User: The target is an excisionase family DNA-binding protein from Selenomonas: MSKECDVLIMDDADRLLSVAEVATRMRTTQPFVRELIVCGFLGAISFGKNRRVPKSELNRFFSQYLGEDLPELLAERIAQREGCVGGGVFGVGRG

The starting binder is a nanobody: EVQLVESGGGLVQAGGSLRLSCAASGFTISDSIMYWYRQAPGKEREWVAAIFLGDDIAYADSVKGRFTISRDNSKNTVYLQMNSLKPEDTAVYYCNVYRYVNGDYHPDYWGQGTQVTVSS

Structure prediction before any mutation:
């Protein structure tokens, strides 16, 4: 079985990348990439439960966020979506 | 049952240090995004620090360089080391777990909080 990097030597700018391939290129985890997609930082095309990221979208993403701290941007966006007390976020599980 | 228990708060003089703990049960912290939030009287709750799966970390600008989030997976516990404390850090500090499972938010769980009071 060829190593994963054998696949990468066929770099095609129009190819759709899996979440796993994106995570490898970013040297991060698949869950982190999924959060980037869910929170709207990185666009993807849905194939049922699976998501694919066009290589052109990944390149746009890299250009857009060059110089930024992605964990900070993600943490802030997650907190903004969850930080509204009147919106019921903190009311889940209240007895 | 998911529970989060914060501890380690107290009264401290400005410039001092405290270490908060958040003991988690009912889930594995390494599978979750763990947050520290704080809420001062009359203010909305604000995030302070987050630790992601794979140990990427984020801090709010107001605490960068002074606070450090960490976790001990063997004790299922998250920590917040707070150094160079200022009166404006006075707040109730909450631990929170954020999870996203199967396309839906998992119910948010919060601890009861631990009071930190920084006197000048």
């Amino acid at each position: 079985m060829s190593k994963e990097c054998d696949v990468l030597i066929m770099d095609d700018a129009d190819r759709l990348l899996s979440v796993a391939e994106v995570a490898t290129r970013m040297r991060t985890t698949q869950p982190f990439v999924r959060e980037l997609i869910v929170c709207g930082f990185l666009g993807a095309i849905s194939f049922g439960k699976n998501r694919r990221v066009p290589k052109s979208e990944l390149n746009r993403f890299f250009s857009q966020y060059l110089g930024e701290d992605l964990p900070e941007l993600l943490a802030e966006r997650i907190a903004q979506r969850e930080g509204c007390v009147g919106g019921g976020v903190f009311g889940v599980g209240r007895g | 049952e998911v529970q989060l228990v914060e501890s380690g708060g107290g009264l401290v003089q400005a410039g001092g240090s405290l270490r908060l703990s958040c003991a988690a049960s009912g889930f594995t912290i390494s599978d979750s995004i763990m947050y520290w939030y704080r809420q001062a009287p009359g203010k909305e709750r604000e995030w302070v620090a987050a630790i992601f799966l794979g140990d990427d970390i984020a801090y709010a600008d107001s605490v960068k360089g002074r606070f450090t989030i960490s976790r001990d997976n063997s004790k299922n516990t998250v920590y917040l080391q707070m150094n160079s404390l200022k009166p404006e850090d006075t707040a109730v500090y909450y631990c929170n777990v954020y999870r996203y499972v199967n396309g839906d938010y998992h119910p948010d769980y919060w601890g009861q909080g631990t009071q930190v009071t920084v006197s000048s």

Where do they meet?

Expert: Mainly along the target helix spanning Pro71 to Ala79, which meets binder Tyr35, Tyr37, Trp47, Phe52 and Tyr98. The nanobody also reaches target Pro31, Phe32 and Val38. Numbering is sequential along each chain, not by an antibody scheme. All structures and binding effects here are computed, not measured.

User: With that as the reference, what does Ile33Ser do?

Expert: Ile33, in CDR1, grazes target Glu35 and Ile78. Predicted binding is far weaker, so the reference stays. The mutant has no reliable pose, which such light contacts hardly explain.

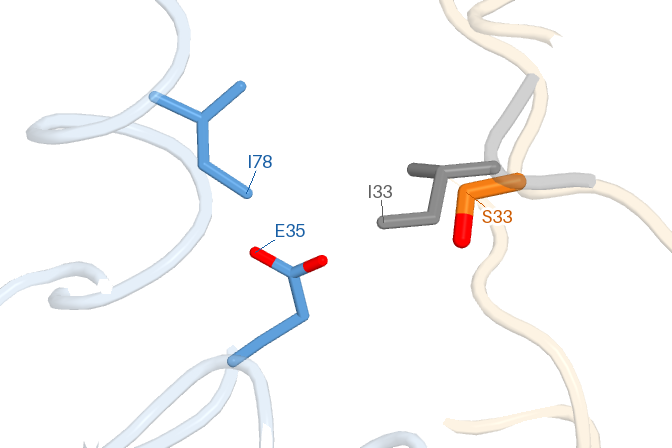
Ile33Ser overlaid on the reference pose, with the old side chain gray, the new one orange, and target Glu35 and Ile78 blue. Throughout, dashed lines are the polar contacts of just the one model drawn; some don't hold up in repeat predictions, and the text doesn't count them.

User: And Tyr105Gly?

Expert: Tyr105, in CDR3, rests against target Glu82. This mutant is predicted to bind more tightly and becomes the reference. The pose shifts, glycine brushes target Gly87 and Gly88, and binder Asp108 gains a salt bridge to target Arg81. Removing the ring may let the loop settle differently.

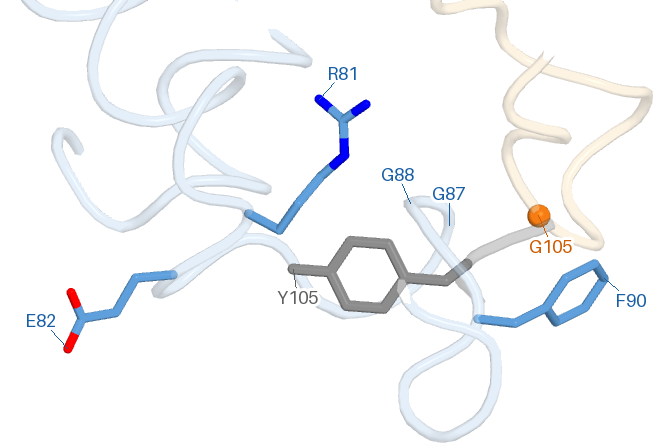
Tyr105Gly with target Arg81, Glu82, Gly87 and Gly88.

User: What about Ile33Ser on this background?

Expert: Ile33 now skims only target Ile78. The calculation again strongly disfavors serine, and it is dropped. No dependable pose emerges; perhaps isoleucine supports the surrounding binder residues as they stand.

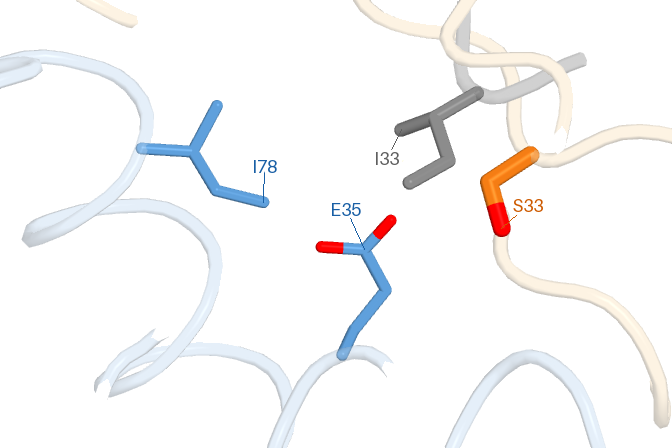
Ile33Ser with target Glu35 and Ile78.

User: Ala58His?

Expert: Ala58, in CDR2, sits against target Pro71 and Glu72. Predicted binding is much weaker, so alanine stays. The mutant cannot be placed confidently, possibly because the ring lacks room.

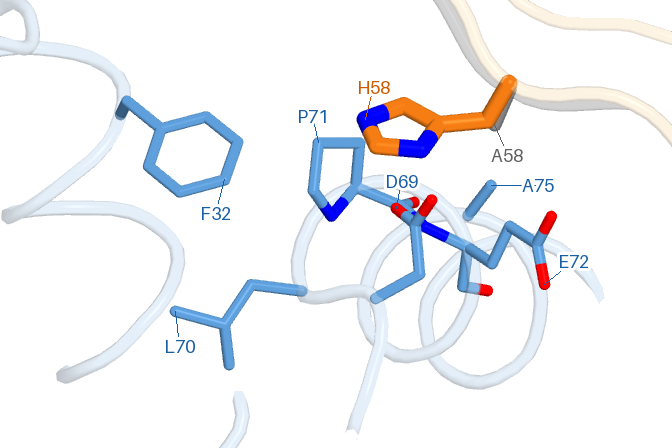
Ala58His overlaid near target Pro71, Glu72 and Ala75.

User: How does Tyr35Asn/Tyr98Trp/Tyr100Trp fare?

Expert: Tyr35, in CDR1, contacts target Ala75 and Ile78 and hydrogen-bonds to the Ala75 backbone. In CDR3, Tyr98 touches target Glu35 and Ile78, while Tyr100 has no steady partner. The mutant is predicted to bind far more weakly and is discarded. Its pose is uncertain; packing around target Ile78 may suffer, but no single substitution can be blamed.

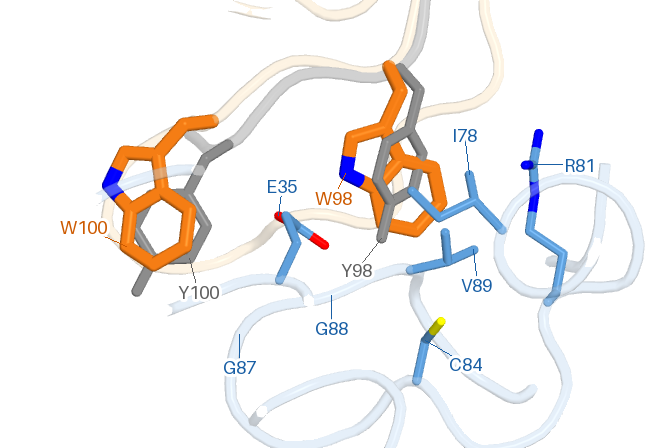
Tyr98Trp and Tyr100Trp overlaid near target Glu35, Ile78 and Arg81.

User: Asp108Ser?

Expert: Asp108, in CDR3, makes the salt bridge to target Arg81. The substitution is strongly disfavored by the calculation, so aspartate remains. No clear pose results, plausibly because neutral serine cannot replace the charge pairing.

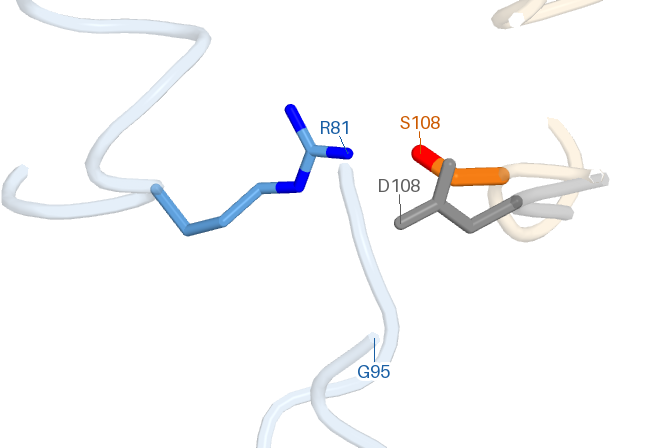
Asp108Ser overlaid near target Arg81 and Gly95.

User: What happens with Ile33Gly/Tyr59Arg/Tyr98Phe?

Expert: Ile33 grazes target Ile78, CDR2's Tyr59 grazes target Glu72, and Tyr98 lies against target Glu35 and Ile78. Predicted binding is far weaker, and none is kept. Without a trustworthy pose, the three effects cannot be separated.

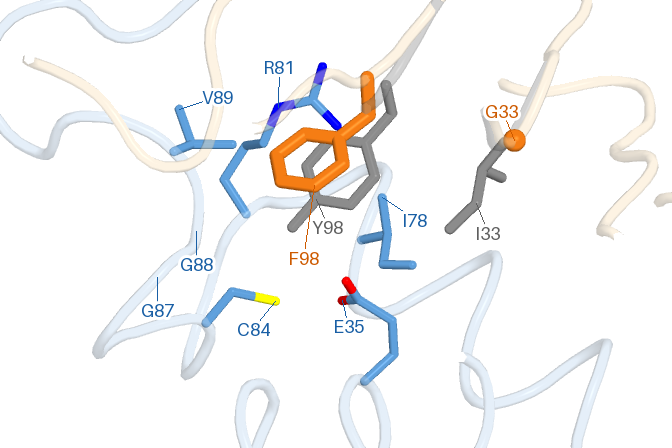
Tyr98Phe and Ile33Gly overlaid near target Glu35, Ile78 and Cys84.

User: And Ile33Leu/Tyr35Asn/Tyr59Asn?

Expert: Ile33 and Tyr59 lightly touch target Ile78 and Glu72, respectively, while Tyr35 holds target Ala75 and Ile78. The calculation heavily disfavors this set, leaving the reference unchanged. The pose is unresolved; asparagine may be too short to replace Tyr35, though that substitution is not isolated.

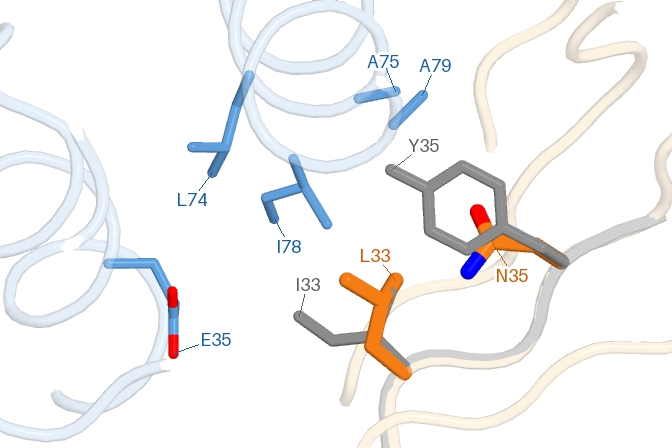
Tyr35Asn and Ile33Leu overlaid near target Glu35, Ala75 and Ile78.

User: Tyr35Ile?

Expert: Tyr35 offers both packing and a hydrogen bond to target Ala75. The mutant is predicted to bind more weakly, so tyrosine stays. Isoleucine retains only target Ile78, and the pose shifts: binder Tyr37 and Arg45 reach target Cys84, and Arg45 makes a backbone hydrogen bond with target Val85, but the bridge to target Arg81 breaks. Tyrosine probably helps orient the nanobody.

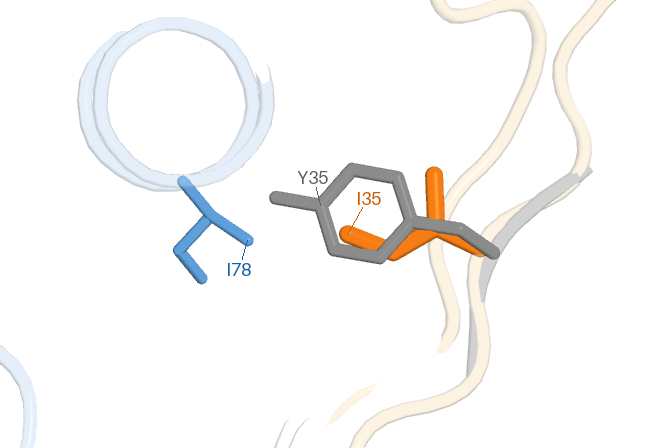
Tyr35Ile beside target Ile78, with the old binder laid onto the new pose.

User: Gly105Ser?

Expert: Gly105 brushes target Gly87 and Gly88. Predicted binding is much weaker, so glycine is retained. There is no convincing pose. The loop may prefer glycine's flexibility; size alone is a poor explanation, since tyrosine allowed a defined pose.

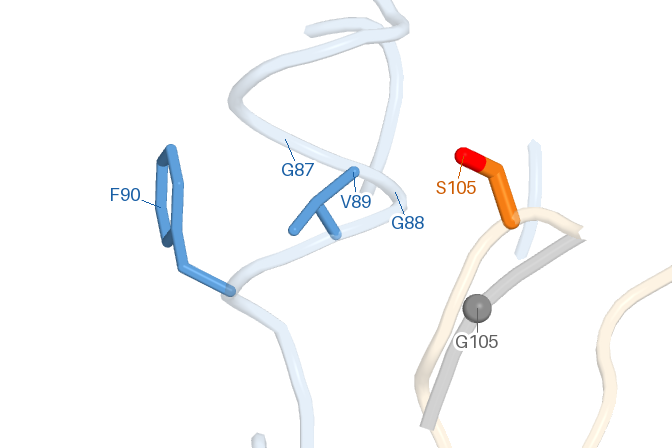
Gly105Ser with target Gly87, Gly88, Val89 and Phe90.

User: What of Ile57Ser/Tyr59Ala/Gly103Pro?

Expert: In CDR2, Ile57 and Tyr59 skim target Pro71 and Glu72, respectively; Gly103, in CDR3, has no consistent contact. The mutant is strongly disfavored by the calculation and set aside. Its placement is unreliable. Proline might distort the loop, but the contacts do not identify a cause.

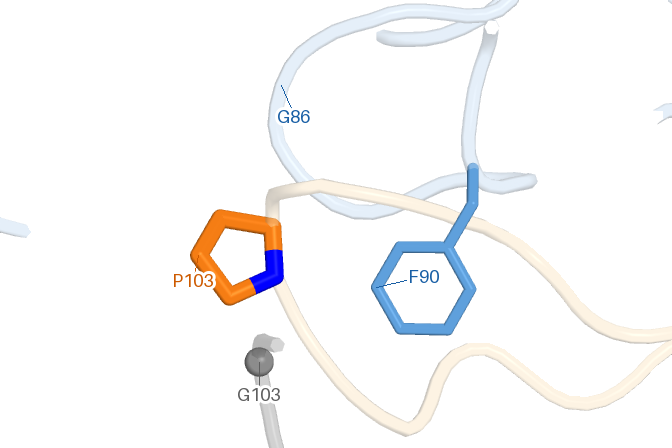
Gly103Pro overlaid near target Gly86 and Phe90.

User: Asp56Glu?

Expert: Asp56, in CDR2, leans on target Pro71. Predicted binding is stronger, making this the reference, with Gly105 retained. Glutamate keeps that contact, adds target Phe32 and hydrogen-bonds to target Thr28. The charge is the same, so the extra reach likely matters.

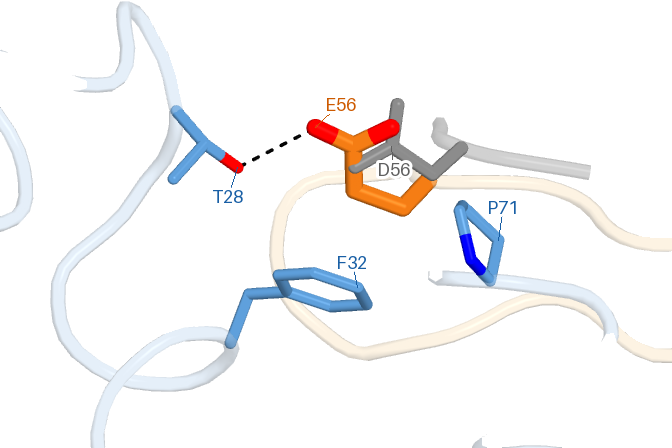
Asp56Glu with target Thr28, Phe32 and Pro71.

User: How about Ala58Ser/Gly105Phe/Asp108Leu?

Expert: Ala58 meets target Pro71 and Glu72, Gly105 now grazes target Val85, and Asp108 pairs with target Arg81. The mutant is predicted to bind far more weakly and is dropped. No firm pose appears. Losing the salt bridge could contribute, as Asp108Ser suggests.

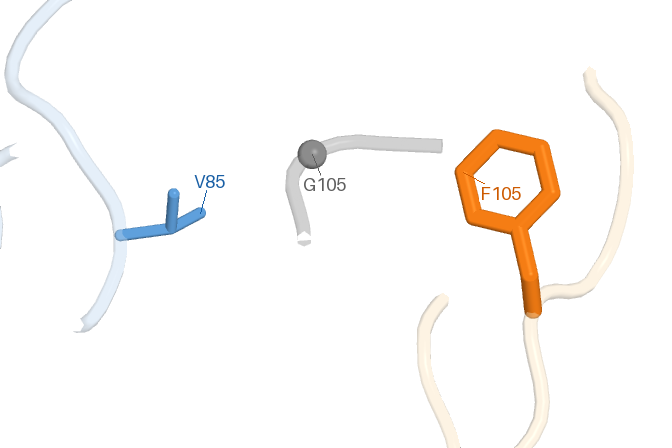
Gly105Phe overlaid near target Val85.

User: And Ile33Ser/Leu53Ser/Tyr100Val?

Expert: Ile33 now presses on target Glu35, CDR2's Leu53 on target Pro31, and Tyr100 on target Glu35 and Val38. The combination is favored by the calculation and becomes the reference. Ser33 hydrogen-bonds to target Glu35, Ser53 bonds to target Thr29 while keeping Pro31, and Val100 retains both of tyrosine's partners. Hydrogen bonds from binder Tyr35 and Trp47 to target Ala75 and Glu76 disappear, and the new ones may compensate. Since Ile33Ser alone is disfavored on earlier backgrounds, it seems to depend on its companions or on Glu56.

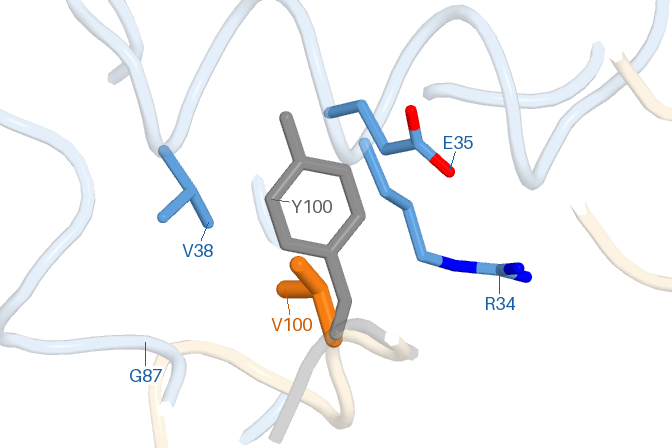
Tyr100Val near target Glu35 and Val38, with the old binder laid onto the new pose.

User: Asn102Asp?

Expert: Asn102, in CDR3, just reaches target Lys49. Predicted binding is about the same, so the reference stands. Aspartate finds no steady partner despite the nearby positive charge, and binder Ala58 loses target Pro71. The lysine contact probably contributes little.

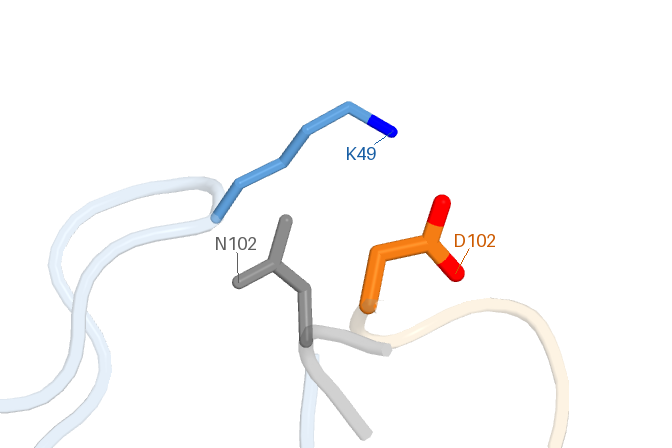
Asn102Asp with target Lys49.

User: Ser32Tyr?

Expert: Binder Ser32, in CDR1, has no lasting target contact. The calculation is essentially indifferent, and serine stays. Tyrosine makes no steady contact either, suggesting that this position lies outside the interface.

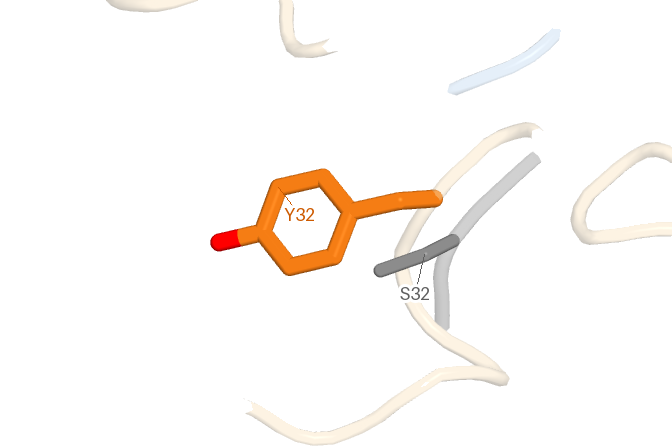
Ser32Tyr, with no target residue close enough to draw.

User: Asn102Phe?

Expert: Asn102 has only its glancing contact with target Lys49. The mutant is predicted to bind about as tightly and is not adopted. Phenylalanine lies against target Arg34, Ile37, Val38 and Arg51, while binder His106 gains packing and a hydrogen bond with the backbone of target Gly86. The contacts do not explain why no benefit follows.

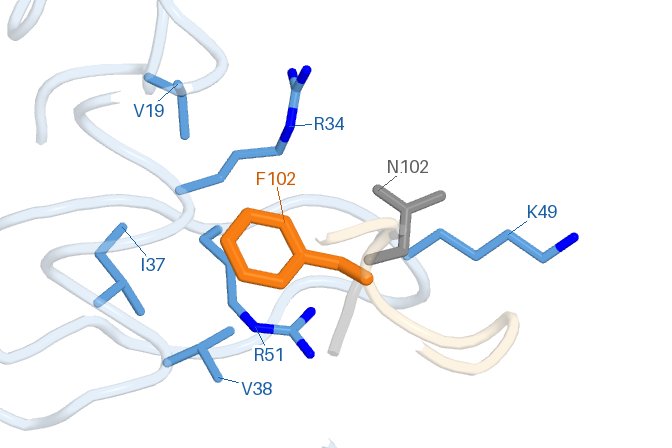
Asn102Phe with target Arg34, Ile37, Val38 and Arg51.

User: What does Ser53Glu/Ala58Ser/Gly103Glu do?

Expert: Ser53 bonds to target Thr29 and touches Pro31, Ala58 meets target Pro71 and Glu72, and Gly103 skims target Val38 and Arg51. Predicted binding is far weaker, so the reference holds. The pose is undetermined; larger side chains may crowd these sites, but their effects are not separated.

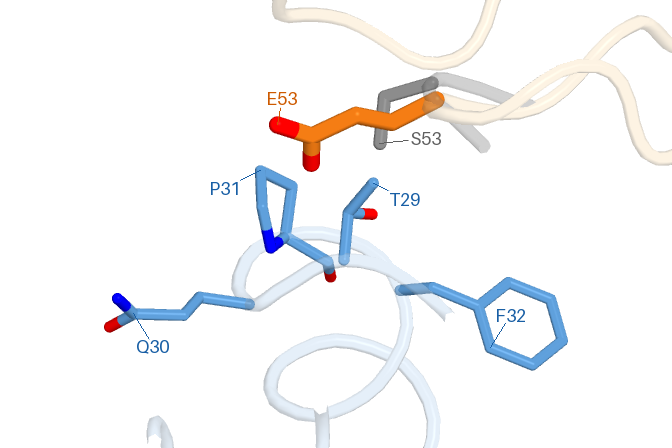
Ser53Glu overlaid near target Thr29, Gln30, Pro31 and Phe32.

User: Which design comes out best?

Expert: The one carrying Ile33Ser/Leu53Ser/Asp56Glu/Tyr100Val/Tyr105Gly. Its predicted binding is far stronger than the starting nanobody's, with moderate confidence in the modelled interface.

Its sequence is: EVQLVESGGGLVQAGGSLRLSCAASGFTISDSSMYWYRQAPGKEREWVAAIFSGDEIAYADSVKGRFTISRDNSKNTVYLQMNSLKPEDTAVYYCNVYRVVNGDGHPDYWGQGTQVTVSS

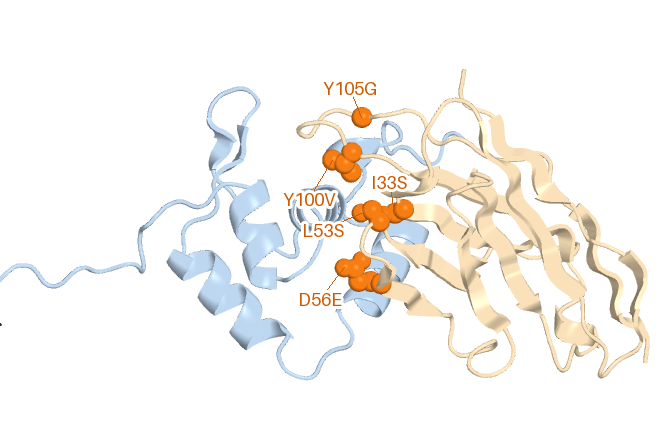
The final complex, with the target pale blue, the binder pale orange and the substituted side chains as orange spheres.

User: What does this target want from a binder?

Expert: The predictions favor an aromatic face of binder Tyr35, Tyr37, Trp47, Phe52 and Tyr98 against the target helix from Pro71 to Ala79, although only Tyr35 is substituted alone. Salt bridges flank it: binder Asp108 with target Arg81, and the untested binder Lys64 with target Glu72.

Along target Thr28 to Val38, they favor hydrogen-bonding side chains of suitable length: glutamate at binder position 56 for target Thr28, and serines at 33 and 53 for target Glu35 and Thr29. The serines are supported only as a set with Val100, a compact hydrophobic partner for target Val38.

They also favor keeping binder positions 58 and 105 as alanine and glycine. They argue against removing Asp108's charge, replacing Tyr35's ring or introducing Ser33 alone, and show no gain from the substitutions tried at binder positions 32 and 102.